Shaping a minibinder for a MarR family regulator

Exposed tryptophans need cover from water, while arginines and lysines need water or a polar partner. A binder must meet both demands at this site on a MarR family transcriptional regulator from Pandoraea.

Target sequence: MPSSKATDAAPTSSALSAATAASAEPVHKRSKTRRAIQRTKRLDIRLKRVYDAPDPADGQRVLADRLWPRGLAKAKANIDFWAKDVTPSTALRQWFHQHPEQFDEFRQRFLDELALLDADRNAMLADLRERLATGPVTLLTAAHRLEDDDTHTHLHVLRDFLESH

The starting design, a helical minibinder of 87 residues: SEIEELERQFQRMKRAFEELVEEARRRGLNPVEYILEHLEEQLREYGVENFPDVIQEILMELLPDNFEERLAAMERIYEAYDAYLRR

Predicted starting complex, target first:
């Protein structure tokens, strides 16, 4: 299993620029393997705006935006990992900003980008998966649309990807 | 495609700002001050749409390890950018 460490996390110079990140089930009484398989298929991934108050239940707090939010001091952010790479490319994000009605196309293209990161064994994606294996992860964004119960965000696409792969 | 053209535009502007940083360093000048001095010219040449992304990559890639100093520089540059947009 790929092990992802926070070596590319936000506080190093590279991690700062890359502030960057997957069985219901007949349960046999003696089969721990079947329970482990079911647990690895269910991840605890929460989505919040970066400006919402931190909560102990958040677990690992991961910023999943390509840009560091304006006006957010690092000391106040309570961000454990900046998964900068595991976000839409700049061109894709700008394209979607110009074409917000085309979420289906945005989603497919972002999933394609994520698949390429995965095939390349991107370190930030691996680190994000390692964090998910150890407990809850809250994905954070500065995007305003998250609070509108709008499932048309890059965080929703990323969560779907992580839960399926 | 449109996305590929946006990528090319991003890379052109990013290279232009990399060259400003390189020039500032060759002249012994502060790169942030040099960016601010040439900002209006660059925004006229390359447009405004890619600038926030370009400047964050430049500051995060080319400045010293002090993250808080990078954020302070970014805020100064964003303030100048916002002022340009208001004109």
């Amino acid at each position: 299993m790929p092990s992802s460490k926070a070596t590319d996390a936000a506080p190093t110079s590279s991690a700062l620029s890359a502030a960057t990140a997957a069985s219901a089930e007949p349960v046999h009484k003696r089969s721990k393997t079947r329970r482990a398989i079911q647990r690895t298929k269910r991840l605890d991934i929460r989505l919040k705006r970066v400006y919402d108050a931190p909560d102990p239940a958040d677990g690992q707090r991961v910023l999943a935006d390509r840009l560091w939010p304006r006006g957010l001091a690092k000391a106040k952010a309570n961000i454990d990992f900046w998964a900068k790479d595991v976000t839409p490319s700049t061109a894709l994000r700008q394209w979607f900003h110009q074409h917000p009605e085309q979420f289906d196309e945005f989603r497919q293209r972002f999933l394609d980008e994520l698949a390429l990161l995965d095939a390349d064994r991107n370190a930030m994606l691996a680190d994000l998966r390692e964090r998910l294996a150890t407990g809850p992860v809250t994905l954070l964004t500065a995007a305003h649309r998250l609070e509108d119960d709008d499932t048309h965000t890059h965080l929703h696409v990323l969560r779907d990807f992580l839960e399926s792969h | 495609s449109e996305i590929e053209e946006l990528e090319r535009q991003f890379q052109r502007m990013k290279r232009a700002f990399e060259e400003l940083v390189e020039e500032a360093r060759r002249r012994g000048l502060n790169p942030v001050e040099y960016i601010l001095e040439h900002l209006e010219e660059q925004l006229r040449e390359y447009g405004v749409e890619n600038f926030p992304d370009v400047i964050q990559e430049i500051l995060m890639e080319l400045l010293p390890d002090n993250f808080e100093e990078r954020l302070a520089a970014m805020e100064r540059i964003y303030e100048a950018y916002d002022a340009y947009l208001r004109r």

All structures and outcomes here are computed, and none is measured. Each mutant is made from, and compared with, the best design so far, called the parent.

1. What do E7F, R70L and E75L do together? Binder Glu7 (helix 1) grazes target Ala91. On binder helix 4, Arg70 has no steady partner and Glu75 hydrogen-bonds to the backbone of target Gly71. Result: predicted affinity is much lower. The mutant has no reliable pose, so the cost cannot be traced to any one of these hydrophobic substitutions.

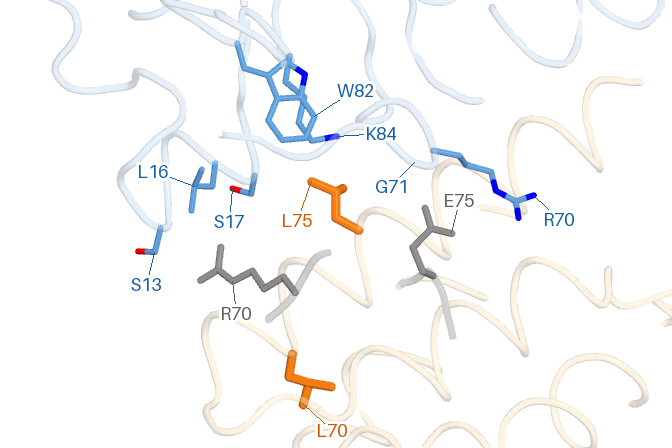
E75L and R70L, overlaid on the parent's pose near target Arg70, Gly71 and Trp82, with old side chains gray, new ones orange and target residues blue. The close-ups each come from a single predicted structure, whose polar contacts are dashed; the text follows the consensus of the predictions, so the two can differ.

2. How does helix 4 take F67Y, R70Q and L71I? Binder Phe67 rests against target Trp68, Lys74 and Trp82, binder Leu71 also touches Trp68, and binder Arg70 is unengaged. Result: predicted binding is far weaker. Gln70 brushes Trp82 and Ile71 touches Trp68 and Lys74, but Tyr67 loses Trp68. That lost ring contact is a suspect, though three changes cloud the picture.

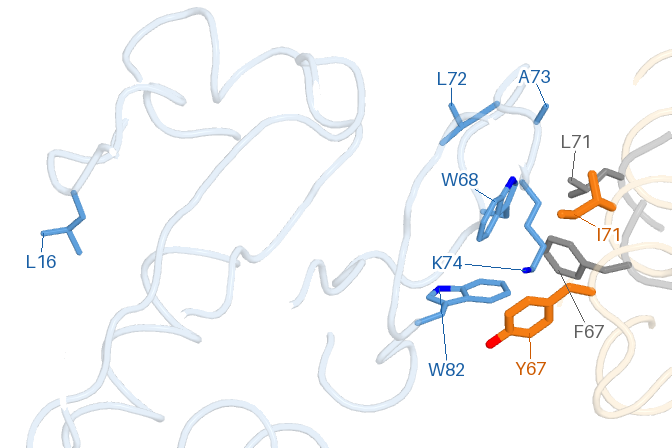
F67Y and L71I beside target Trp68, Lys74 and Trp82.

3. What about I3M, M60W and E75T? Binder Ile3 lies against target Trp95 and Arg109, Met60 (helix 3) against target Trp82, and Glu75 bonds to target Gly71. Result: the mutant has lower predicted affinity. Met3 trades Arg109 for target Ala91 and Leu92, Trp60 touches Trp82 and target Lys84, and Thr75 loses its partner. The new packing apparently fails to repay the losses.

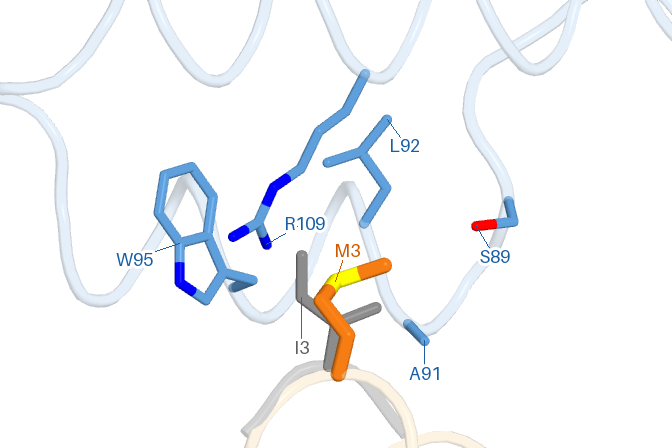
I3M near target Ala91, Leu92, Trp95 and Arg109.

4. Does branching matter in L6I? Binder Leu6, on helix 1, nestles among target Ala91, Gln94 and Trp95. Result: predicted affinity is essentially unchanged, and the parent stays. Ile6 meets the same residues, suggesting that either isomer covers this patch.

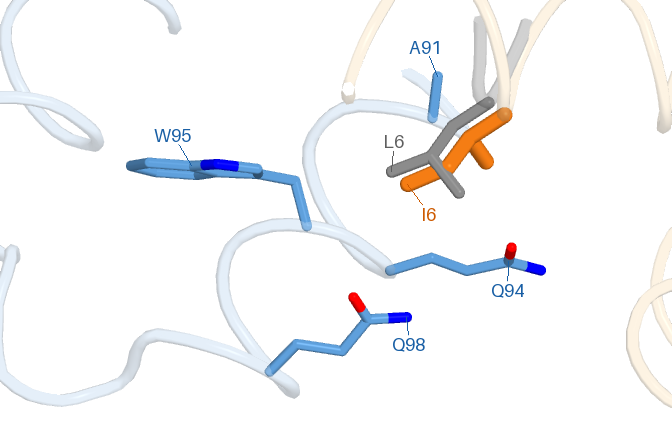
L6I among target Ala91, Gln94 and Trp95.

5. What does a charge do in M60E? Binder Met60 leans on target Trp82. Result: predicted binding is stronger, and this mutant becomes the parent. Glu60 forms a salt bridge with target Lys84. Binder Gln56 shifts its packing from target Trp68 to Trp82 and gains a hydrogen bond to the backbone of target Arg66. The benefit could come from these contacts or from removing a greasy side chain near a charge.

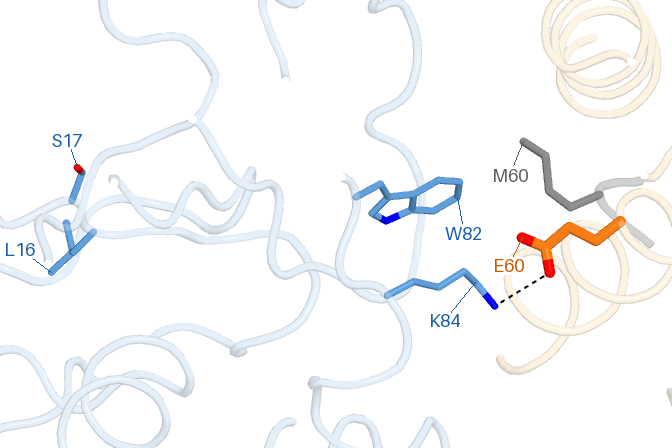
M60E beside target Trp82 and Lys84.

6. What follows from the added hydroxyl in F10Y? Binder Phe10, on helix 1, covers target Thr90. Result: predicted binding holds level, so Phe10 stays. Tyr10 covers Thr90 too, and binder Glu49 gains packing against target Gln94. The ring probably does the work at position 10.

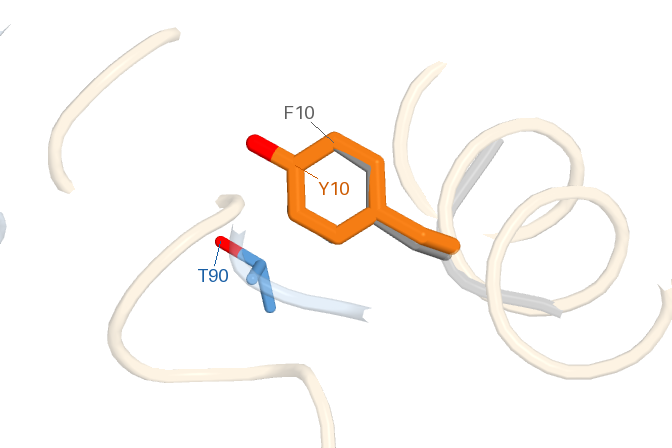
F10Y next to target Thr90.

7. How do E7W, Q56V and F67Q combine? Binder Glu7 skims target Ala91. Binder Gln56 (helix 3) hydrogen-bonds to the backbone of target Arg66 and Trp68 and touches target Leu67 and Trp82, while binder Phe67 meets Trp68, Lys74 and Trp82. Result: predicted affinity is far lower. No dependable pose emerges. Valine's side chain cannot hydrogen-bond and glutamine has no ring, so several causes are plausible.

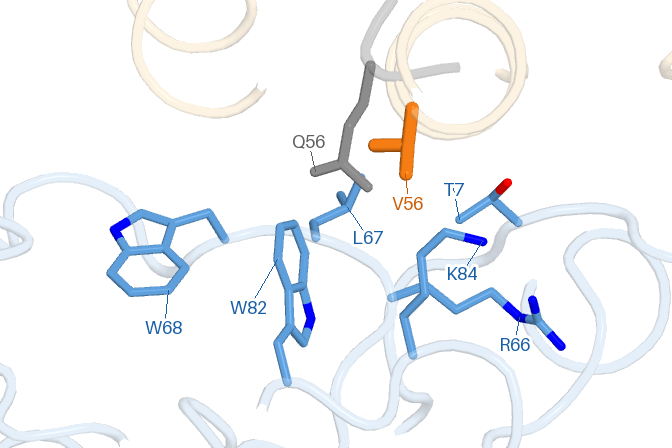
Q56V near target Arg66, Leu67, Trp68 and Trp82.

8. What does F67Y do alone? The ring of binder Phe67 sits against target Trp68, Lys74 and Trp82. Result: this mutant's predicted binding is much weaker. The pose shifts, and Tyr67 keeps Lys74 but neither tryptophan. The hydroxyl probably finds too little room or no polar partner there, which could also explain mutant 2.

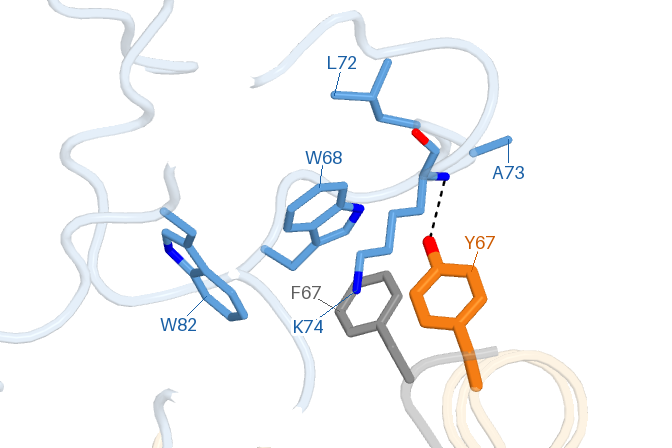
F67Y with target Trp68, Lys74 and Trp82.

9. What happens with E7P? Binder Glu7 makes only glancing contact with target Ala91. Result: much lower predicted affinity. Pro7 touches target Gln98, but binder Glu2 leaves target Trp95, binder Leu6 leaves Ala91, and the backbone hydrogen bond between binder Glu49 and target Gln94 disappears. Proline lacks the amide hydrogen a helix needs and likely distorts helix 1.

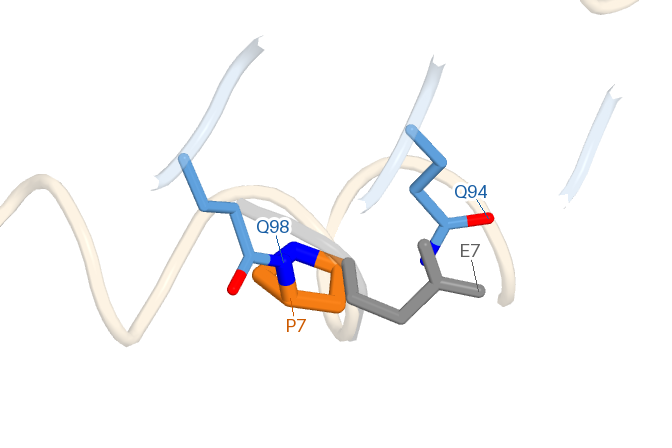
E7P near target Gln94 and Gln98, with the parent overlaid on the new pose.

10. Where do I3M, N50Q and E68L lead? Binder Ile3 touches target Trp95 and Arg109, Asn50 (helix 3) hydrogen-bonds to target Gln94, and Glu68 (helix 4) now just brushes target Lys74. Result: predicted binding is far weaker. Met3 adds target Ala91 and Leu92, Gln50 keeps its bond, and Leu68 settles against Lys74. However, binder Leu6 loses Ala91, the Glu49–Gln94 link breaks, and binder Asp53 switches its hydrogen bond from target Thr90 to Gln94. Longer side chains may be displacing their neighbours.

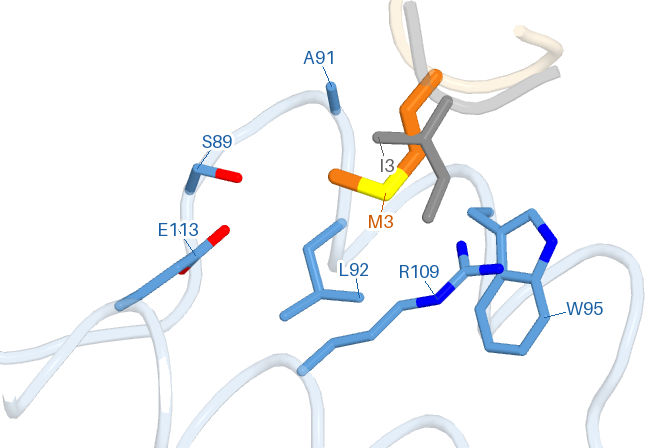
I3M beside target Ala91, Leu92, Trp95 and Arg109.

11. And L6I with E18R and N50S? Binder Leu6 contacts target Ala91, Gln94 and Trp95, Glu18 (helix 1) has no steady partner, and Asn50 bonds to Gln94. Result: predicted affinity is higher, and all three mutations carry forward. Ile6 and Ser50 preserve those contacts, Arg18 stays unengaged, and binder Ile3 gains Ala91. Since L6I alone was neutral, the compact serine or the charge reversal may be responsible, but neither is isolated.

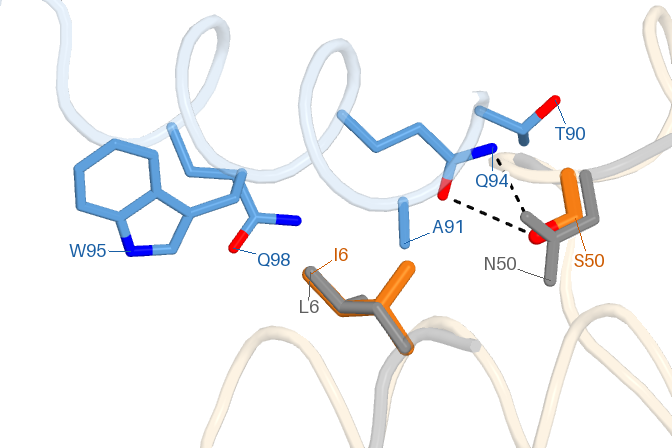
L6I and N50S near target Ala91, Gln94 and Trp95.

12. What comes of swapping a ring for an acid in F10D? Binder Phe10 lies over target Thr90. Result: the mutant's predicted binding is weaker. Asp10 only skims Thr90, Ala91 and Gln94, and although binder Glu7 moves against Ala91, the Glu49–Gln94 link goes. Aspartate seems too short and polar to provide the cover that either aromatic ring gives.

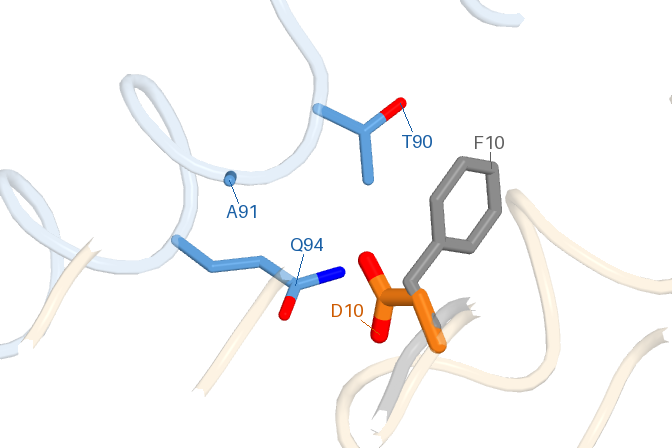
F10D near target Thr90, Ala91 and Gln94.

13. How does a hydrophobic side chain fare in E7I? Binder Glu7 hardly reaches target Ala91. Result: predicted affinity is lower. Ile7 does pack against Ala91, but the Glu49–Gln94 link is lost again. Branched bulk here may nudge the binder out of register.

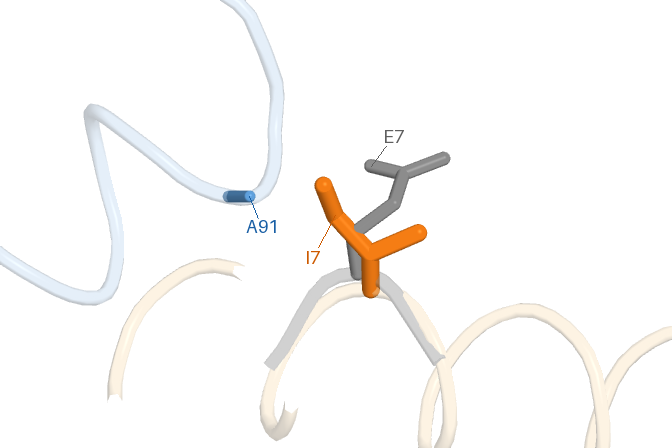
E7I beside target Ala91.

14. What does a larger side chain do in L71W? Binder Leu71, on helix 4, rests on target Trp68. Result: predicted affinity stays about the same, and Leu71 is retained. Trp71 instead touches target Leu72 and Ala73 and hydrogen-bonds to the Leu72 backbone, while binder Pro52 gains target Leu67. The new contacts appear to balance the old.

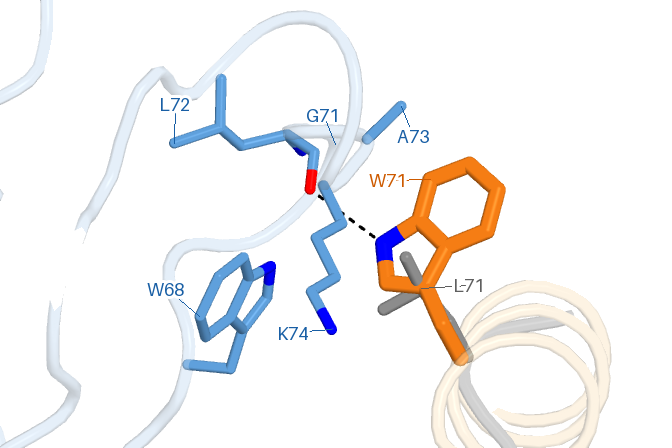
L71W near target Trp68, Leu72 and Ala73.

15. What is the effect of D53Y, E75K and D82N? Binder Asp53 (helix 3) forms a salt bridge with target Arg93, bonds to target Thr90 and touches target Leu67. Binder Glu75 now only grazes target Gly71, and Asp82 (helix 4) pairs with target Arg70. Result: predicted binding is much weaker. The pose moves, with Tyr53 touching Thr90 and Gln94 and bonding to target His97, while Lys75 and Asn82 find no partners. Binder Phe67 loses target Trp82, and the Glu49–Gln94 link breaks. Stripping acids from an arginine-bearing surface is the likely cost, though no single mutation can be blamed.

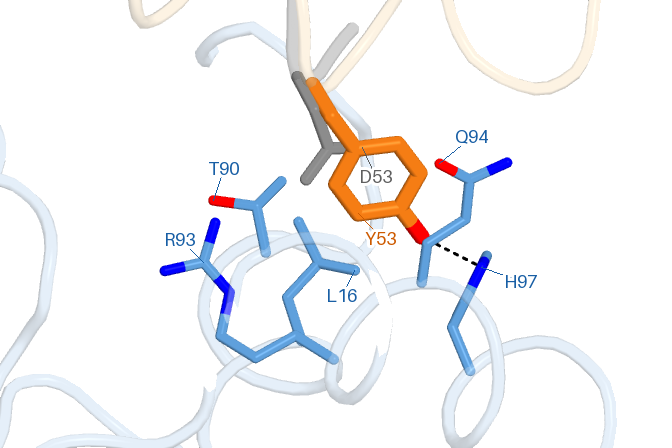
D53Y near target Thr90, Arg93, Gln94 and His97, with the parent overlaid on the new pose.

16. What does removing a side chain do in E60G? Binder Glu60 pairs with target Lys84. Result: predicted affinity hardly moves, and Glu60 stays. Gly60 makes no lasting contact, and binder Gln56 returns to packing on target Trp68, giving up Trp82 and Arg66. The salt bridge thus seems dispensable, and M60E may have helped mainly by removing methionine.

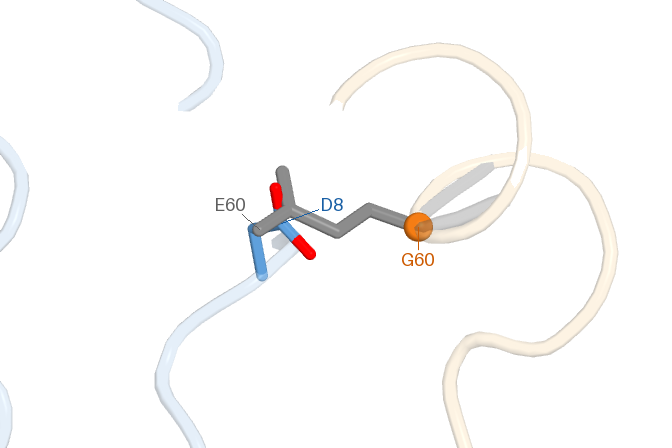
E60G with target Asp8, the parent overlaid on the new pose.

17. How do I6L, E22A and I77L compare? Binder Ile6 touches target Ala91, Gln94 and Trp95, while Glu22 (helix 1) and Ile77 (helix 4) have no steady target contacts. Result: predicted binding is comparable, so the parent stands. Leu6 keeps the same partners, Ala22 and Leu77 gain none, and binder Pro52 picks up target Leu67. Leucine and isoleucine again look interchangeable at position 6.

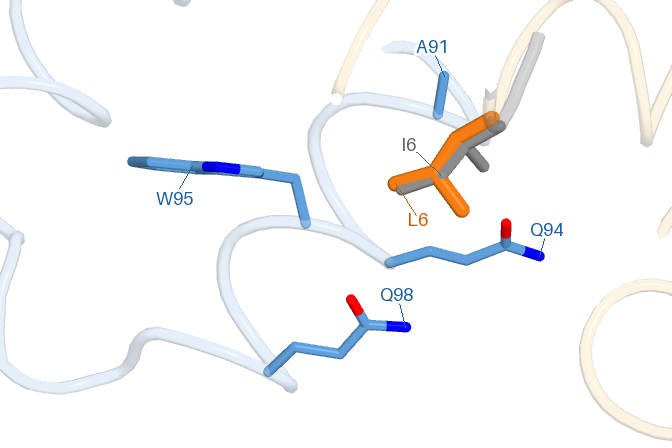
I6L among target Ala91, Gln94 and Trp95.

The best design is mutant 11, carrying L6I, E18R, N50S and M60E. Its interface is confidently modelled, and its predicted affinity is far higher than the starting design's.

Final sequence: SEIEEIERQFQRMKRAFRELVEEARRRGLNPVEYILEHLEEQLREYGVESFPDVIQEILEELLPDNFEERLAAMERIYEAYDAYLRR

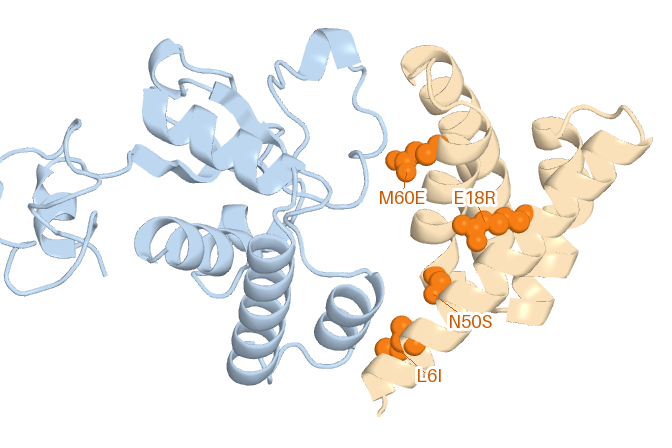
The final complex, with the target pale blue, the binder pale orange and side chains that differ from the start as orange spheres.

For this target, the predictions favor hydrophobic cover from binder helix 1: Ile3 against target Trp95, leucine or isoleucine at 6, and an aromatic ring at 10 over target Thr90. On helix 4, they favor phenylalanine at 67 against target Trp68 and Trp82, with leucine or tryptophan at 71.

The favored polar contacts are binder Ser50 and the Glu49 backbone with target Gln94, Gln56 with the target backbone, and Asp53 and Asp82 with target Arg93 and Arg70, although these residues were never changed singly. Binder position 60 does better with glutamate or glycine than with methionine.

The predictions argue against tyrosine at binder position 67, aspartate at 10, and proline or bulky hydrophobic residues at 7. Extra packing is a poor guide, since every mutant seen to lose the Glu49–Gln94 backbone hydrogen bond has weaker predicted binding, whatever it gains elsewhere.